User: The target is the DUF1572 domain-containing protein from Nonlabens dokdonensis.

Target sequence: MKSQILAQRYDDVIFNGKHIANTNYHAFLQEIDYETAISRDLHVNSIAQLTRHVHYYINGVAQALQTGHLKIKDAHSFDFEPIQNETEWNYIKKIFFKDASTLSKLIKETPEFKLALPFIDEKYGSLERNINMMVEHCYYHLGQMVLLSKIIN

Starting minibinder: GQSSSIESLLNDFEDFDPEAKKFFKKSKPLLEKLYAKTKNPKKVEAAERFLLSLLHFLRLSNKNGGFDIFGFSSKSFEQGFKDFEAIIEKLIS

A model of the two together, with the target as the first chain:
């Protein structure tokens, strides 16, 4: 079924695979401590900011699948207060994977006929397109995070 | 665990989008600059993988009218590549 194939592609970027980034979010984030996560000496978004940014879309798409309404906006995708310590960083990682697991289940449970239907609005294309775009958006920022970690260390 | 080489990933990508090789070739002067600053081929490889992931995302973003929820609506491959260049330049400045 297409929904199970899509869920597997998503699970690969988050939990299991290596593909483009030669890692996944689970393997990668487990190795990132608080100091590395908040580093801004490079004049770019930090790993912590990017993690919360990706989580924002994961949660937004999950809510859209559950409710039929998209409540997130790209303009607010970095609107987060700075984290203060390692405990908060570990909490962010925890909720990232909790909500990522929720989205995996929602994708798996999506009826096949819904995959061809518009996602929220016809301008966004099909639900299948938007699940694939979520996967590629995850890969894009994982690639960015991996590069950042190698420059910082 | 099986890892995919850059060359293998480019070959798969070219079957669906020939722009990948163009922008990958176009990135070489900047990647040489990154190597010159860091002396580390693994950092260059990470930048290559980052570029490949961007190109994959832009391919999907540009299909079906180019509108998306991620803020990349109407962004061309050329503009996305300039964003990549800007990020790399900041990292080596």
């Amino acid at each position: 079924m297409k929904s199970q194939i899509l869920a597997q592609r998503y699970d690969d970027v988050i939990f299991n695979g290596k593909h483009i980034a030669n890692t996944n979010y689970h393997a990668f984030l487990q190795e990132i401590d608080y100091e590395t996560a908040i580093s801004r000496d490079l004049h770019v978004n930090s790993i912590a900011q990017l993690t919360r940014h990706v989580h924002y879309y994961i949660n937004g798409v999950a809510q859209a699948l559950q409710t039929g309404h998209l409540k997130i906006k790209d303009a607010h995708s970095f609107d987060f207060e700075p984290i203060q310590n390692e405990t908060e960083w570990n909490y962010i990682k925890k909720i990232f994977f909790k909500d990522a697991s929720t989205l995996s289940k929602l994708i798996k449970e999506t009826p096949e006929f819904k995959l061809a239907l518009p996602f929220i609005d016809e301008k966004y294309g099909s639900l299948e397109r938007n699940i694939n775009m979520m996967v590629e958006h995850c890969y894009y920022h994982l690639g960015q995070m991996v590069l950042l970690s190698k420059i910082i260390n | 665990g099986q890892s995919s080489s850059i060359e293998s990933l480019l070959n798969d990508f070219e079957d669906f989008d020939p722009e990948a090789k163009k922008f990958f070739k176009k990135s070489k002067p900047l990647l040489e600059k990154l190597y010159a600053k860091t002396k580390n081929p693994k950092k260059v490889e990470a930048a290559e993988r980052f570029l490949l992931s961007l190109l994959h995302f832009l391919r999907l973003s540009n299909k079906n009218g180019g509108f998306d929820i991620f803020g990349f609506s109407s962004k061309s491959f050329e503009q996305g590549f300039k964003d990549f260049e800007a990020i790399i330049e900041k990292l080596i400045s």

All structures and binding effects here are computed predictions, with no experimental confirmation.

What does F67K+G71K do to the binder in the first trial?

Expert: Predicted affinity increases, making this the best design so far. In the binder's loop, F67 lies against target K123 and Y124, whereas K67 keeps only K123. Position 71 just grazes target D74 either way. The benefit may be indirect: binder G66 and D68 gain contacts with target R129, and binder E45 hydrogen-bonds to target N22. Both mutations carry forward.

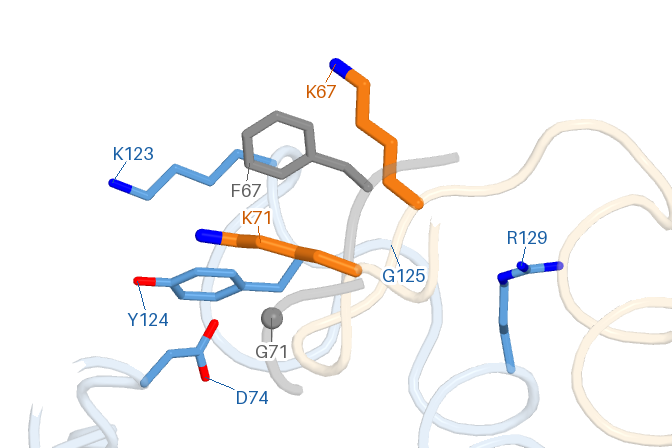
F67K+G71K near target D74, K123, Y124 and R129, with old side chains gray, new ones orange and target residues blue. In every panel, a dashed line is a polar contact in that particular model; the text counts only contacts that most of the models share.

User: What happens with F57K+S61Q?

Expert: Predicted affinity is far lower, so the pair is dropped. On binder helix 3, F57 spans target M133, E136, H137 and Y140, but lysine reaches only Y140. Binder position 61 also loses its backbone hydrogen bond to target R129. A charge probably suits this largely nonpolar patch poorly, though either mutation could be responsible.

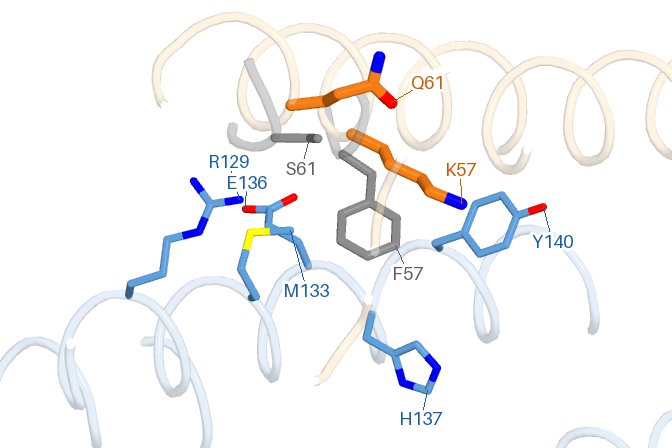
F57K+S61Q with target R129, M133, E136, H137 and Y140.

User: And A47N+S61Y+F84M?

Expert: This is predicted to be severely damaging and is discarded. On binder helix 3, N47 loses alanine's contact with target L147, and Y61 loses the bond to target R129. On helix 4, M84 trades a faint touch of target L147 for contact with Q144. Both steep declines involve enlarging S61, which suggests limited room there without proving it.

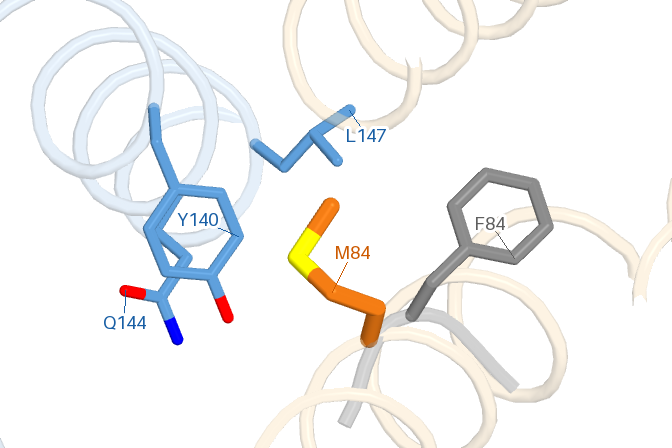
F84M beside target Y140, Q144 and L147.

User: How does F50Y+G80A fare?

Expert: It is predicted to be tolerated, without a gain, and is not kept. Tyrosine covers the same target residues as phenylalanine, Y140, G143, Q144 and L147, so the site seems to accommodate a hydroxyl. Binder position 80, on helix 4, only skims target Y140 in both forms.

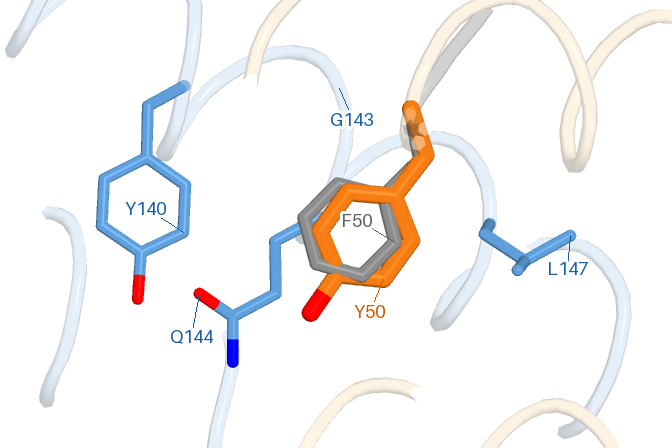
F50Y among target Y140, G143, Q144 and L147.

User: What about H56R+L60A+S76K?

Expert: Predicted affinity is higher, and this becomes the best design so far. On binder helix 3, R56 retains histidine's contact with target I20 and adds a salt bridge to E136, despite the target's positive R9 nearby. Binder L60 touches target R129, N132, M133 and E136, a surface from which alanine largely withdraws. On helix 4, K76 forms a salt bridge with target D74, where serine has no steady partner. Charge pairing or reduced crowding may help, but this trial cannot separate them.

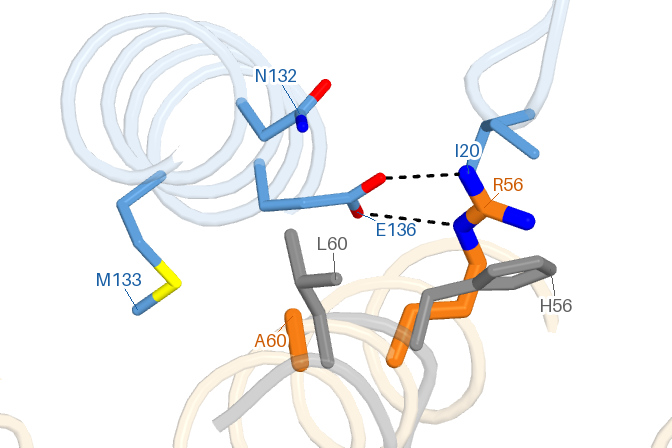
H56R+L60A with target I20, N132, M133 and E136.

User: On that design, what does K43I+E78K do?

Expert: Predicted affinity is about the same, so neither is adopted. Isoleucine at binder position 43 rests against target K150 as lysine does, suggesting that this contact relies on hydrocarbon. Position 78, on binder helix 4, has no lasting target contact with either charge.

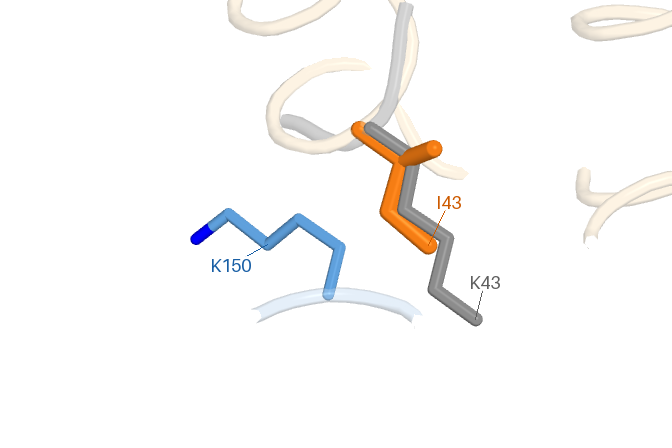
K43I next to target K150.

User: What comes of R49Q+F84Y?

Expert: The pair is predicted to be neutral and is left out. Binder R49 lies along the target's I20, A21 and N22 loop, bonding to the I20 backbone. The shorter glutamine contacts only A21 and bonds to its backbone instead, which may compensate. Binder position 84 remains at the fringe of target L147.

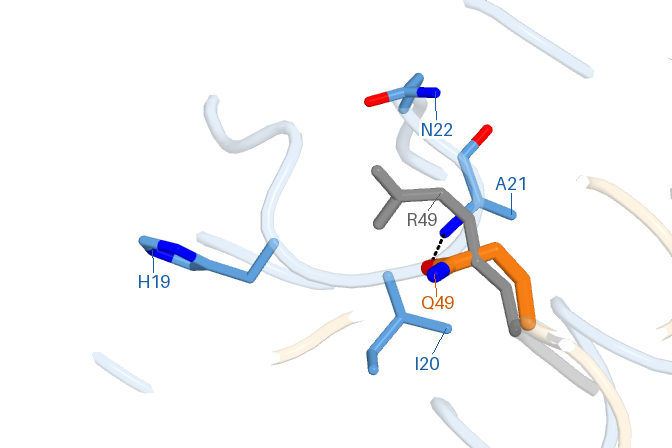
R49Q along target H19, I20, A21 and N22.

User: And R49F+S53G+K76S?

Expert: Predicted affinity hardly moves, and the best design so far stands. Binder F49 gives up arginine's hydrogen bond but spreads from target H19, I20 and A21 onto Y139, L142, G143 and V146. Meanwhile, binder G53 retreats from target Y139, and S76 loses the salt bridge to target D74. Broader nonpolar contact may offset those losses.

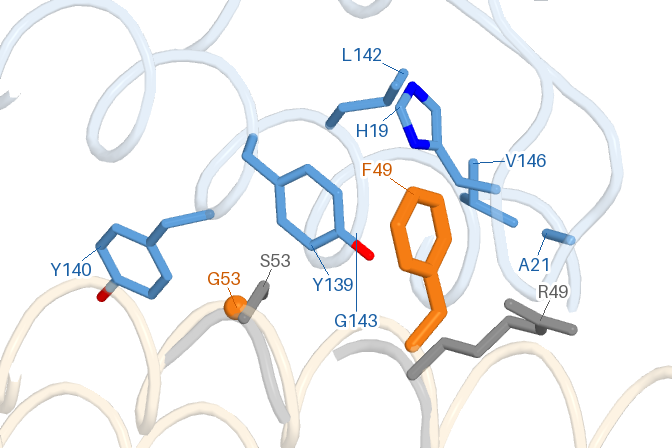
R49F+S53G with target H19, A21, Y139, L142 and V146.

User: What is the effect of E45K+N64S?

Expert: It is predicted to be tolerated but is not retained. Binder position 45 loses a marginal contact with target N22. In the binder's loop, S64 gains a backbone hydrogen bond to target R129 as S61, K63 and G66 lose theirs. That arginine apparently accepts different backbone partners, so the lost S61 bond alone is unlikely to explain the earlier declines.

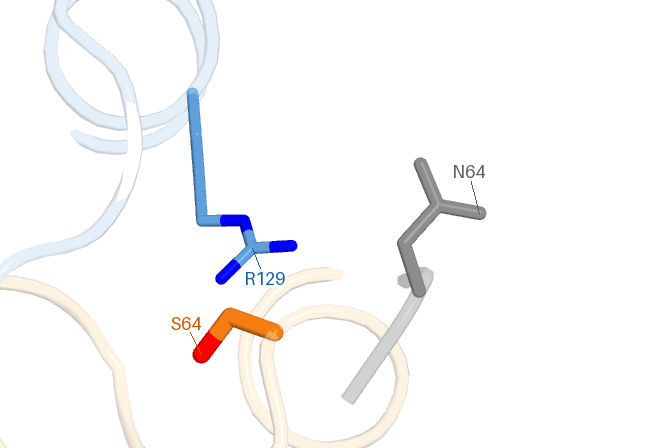
N64S near target R129, with the old binder superimposed on the new pose.

User: How about S53N+D68N?

Expert: Predicted affinity stays level, so neither carries forward. Binder N53 remains against target Y139 and adds a hydrogen bond to its backbone. In the binder's loop, N68 keeps target M133 but loses aspartate's salt bridge to R129. These effects may cancel, or both may be small.

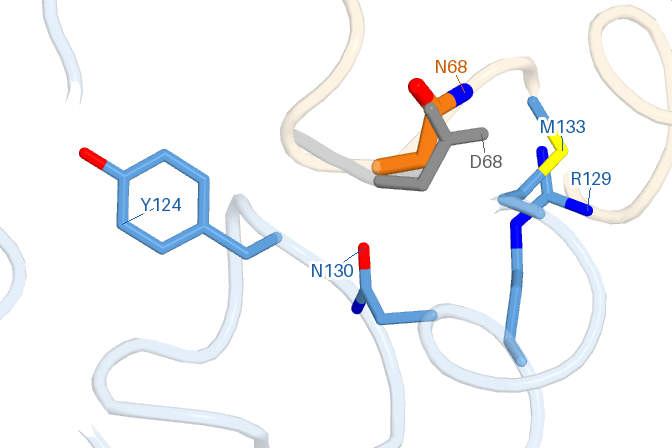
D68N with target Y124, R129, N130 and M133.

User: What if the trial combines K43I+F50Y?

Expert: Predicted affinity is essentially unchanged, and the pair is set aside. Binder I43 still meets target K150, and Y50 occupies phenylalanine's patch between target Y140 and L147. Binder A46 loses contact with target L147 and K150 at no evident net cost.

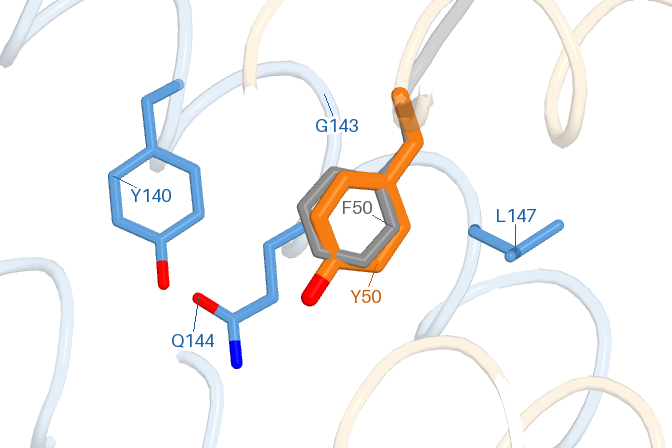
F50Y against target Y140, G143, Q144 and L147.

User: What does G66H+F70Y do?

Expert: These loop mutations are predicted to be tolerated, with no advantage to carry forward. Binder H66 exchanges glycine's backbone bond to target R129 for contact with K123, Y124 and G125. Binder Y70 keeps target Y57, M133 and H137 but loses M134, while binder D68 loses its salt bridge. The new loop contacts may balance the old.

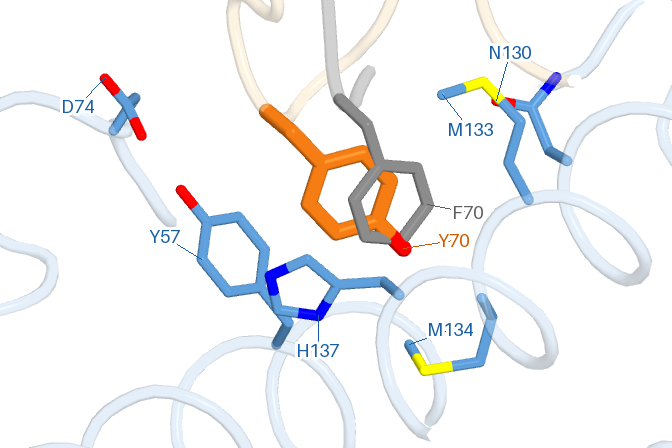
F70Y among target Y57, M133, M134 and H137.

User: And R56L+F70Y+A86I?

Expert: Predicted affinity is comparable, leaving the best design so far in place. Binder L56 keeps target I20, shedding both the E136 salt bridge and the like charge near R9. Binder Y70 preserves phenylalanine's contacts, and I86 on helix 4 meets target V44 more fully than alanine. The salt bridge seems dispensable in this combination.

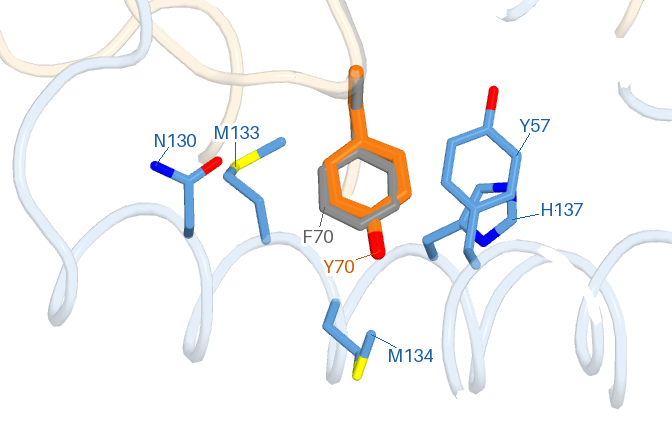
F70Y beside target Y57, N130, M133, M134 and H137.

User: How does R56Q+A60M compare?

Expert: Predicted affinity holds steady, and neither is kept. Binder Q56 touches target E136 without a salt bridge and leaves I20. Binder M60 reaches further onto target E136 than alanine and bonds through its backbone to R129. Position 60 therefore does not appear to require a small residue.

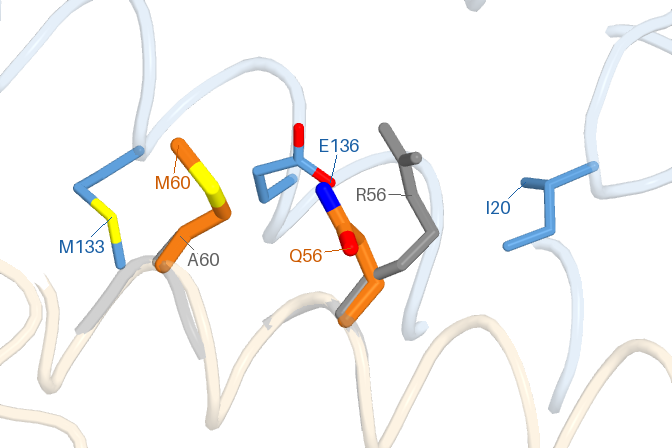
R56Q+A60M near target I20, M133 and E136.

User: What about F50N+K63T?

Expert: This is predicted to be tolerated, though it is not adopted. Binder N50 loses target Y140 but retains G143, Q144 and L147, while T63 keeps the loop's backbone bond to target R129. Binder F84 settles against target L147, but the contacts do not clearly explain why losing the ring costs so little.

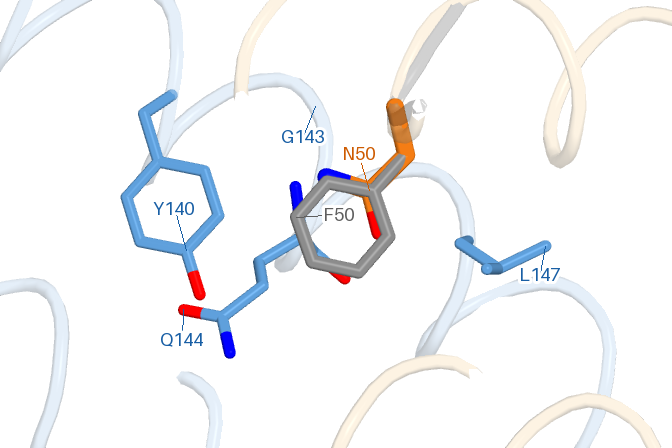
F50N with target Y140, G143, Q144 and L147.

User: What happens with K63A+K76E+I88K?

Expert: Predicted affinity decreases, so the set is rejected. Binder A63 preserves the backbone bond to target R129. On helix 4, E76 loses the salt bridge to target D74, and K88 loses isoleucine's faint contact with target L147. Binder A47 and F72 also part from target L147 and Y140, respectively. Since K76S is tolerated in another combination, repulsion from target D74 or a charge replacing the nonpolar I88 may matter more than the missing bridge.

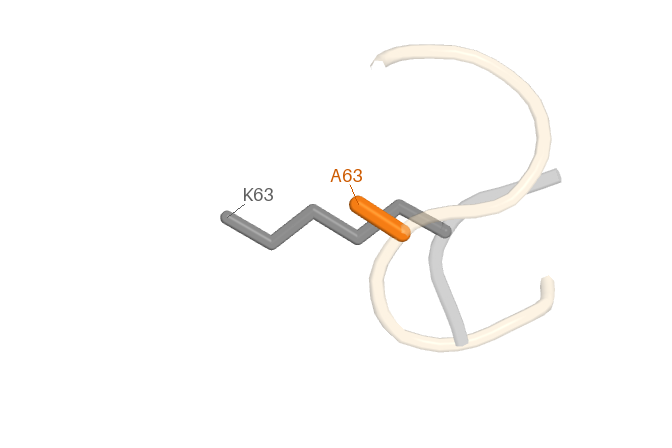
K63A, with no target residue close enough to be drawn.

User: Which design is best overall?

Expert: The starting binder with F67K+G71K and H56R+L60A+S76K, whose predicted affinity is higher than at the start and whose interface is modeled with confidence.

Final sequence: GQSSSIESLLNDFEDFDPEAKKFFKKSKPLLEKLYAKTKNPKKVEAAERFLLSLLRFLRASNKNGGKDIFKFSSKKFEQGFKDFEAIIEKLIS

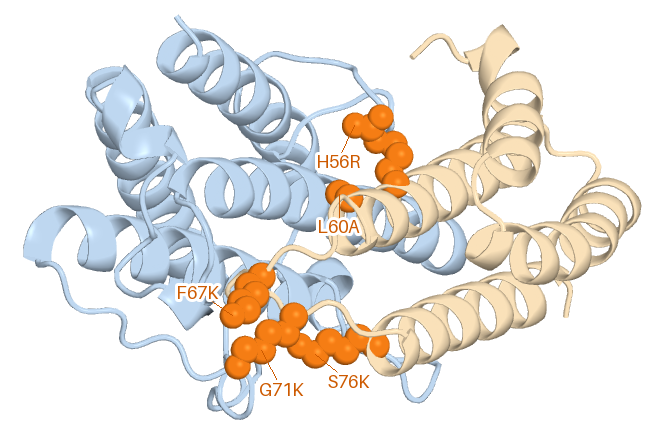
The final complex, with the target pale blue, the binder pale orange and side chains that differ from the start as orange spheres.

User: What does this target want from a binder?

Expert: The predictions favor a largely nonpolar center. Binder F57 and F70 cover the surface around target M133 and H137, binder F50, L54 and F72 meet target Y140, and binder A46, A47, I87 and L91 surround target L147. An aromatic residue at 57 and small ones at 47 and 61 look safest, although no trial isolates them. Position 70 accepts tyrosine, and 50 accepts tyrosine or even asparagine.

Around that center, the predictions favor a binder loop that offers backbone hydrogen bonds to target R129, with lysines at 67 and 71. They also favor binder R56, A60 and K76 as a set, with salt bridges to target E136 and D74, though each is replaceable in some combination. Binder positions 43, 49 and 53 accept varied chemistry.

The combinations predicted to be damaging, and best avoided, pair a charge at binder position 57 with a larger residue at 61, include a polar 47 with a bulky 61, or include an acidic 76 with a charged 88.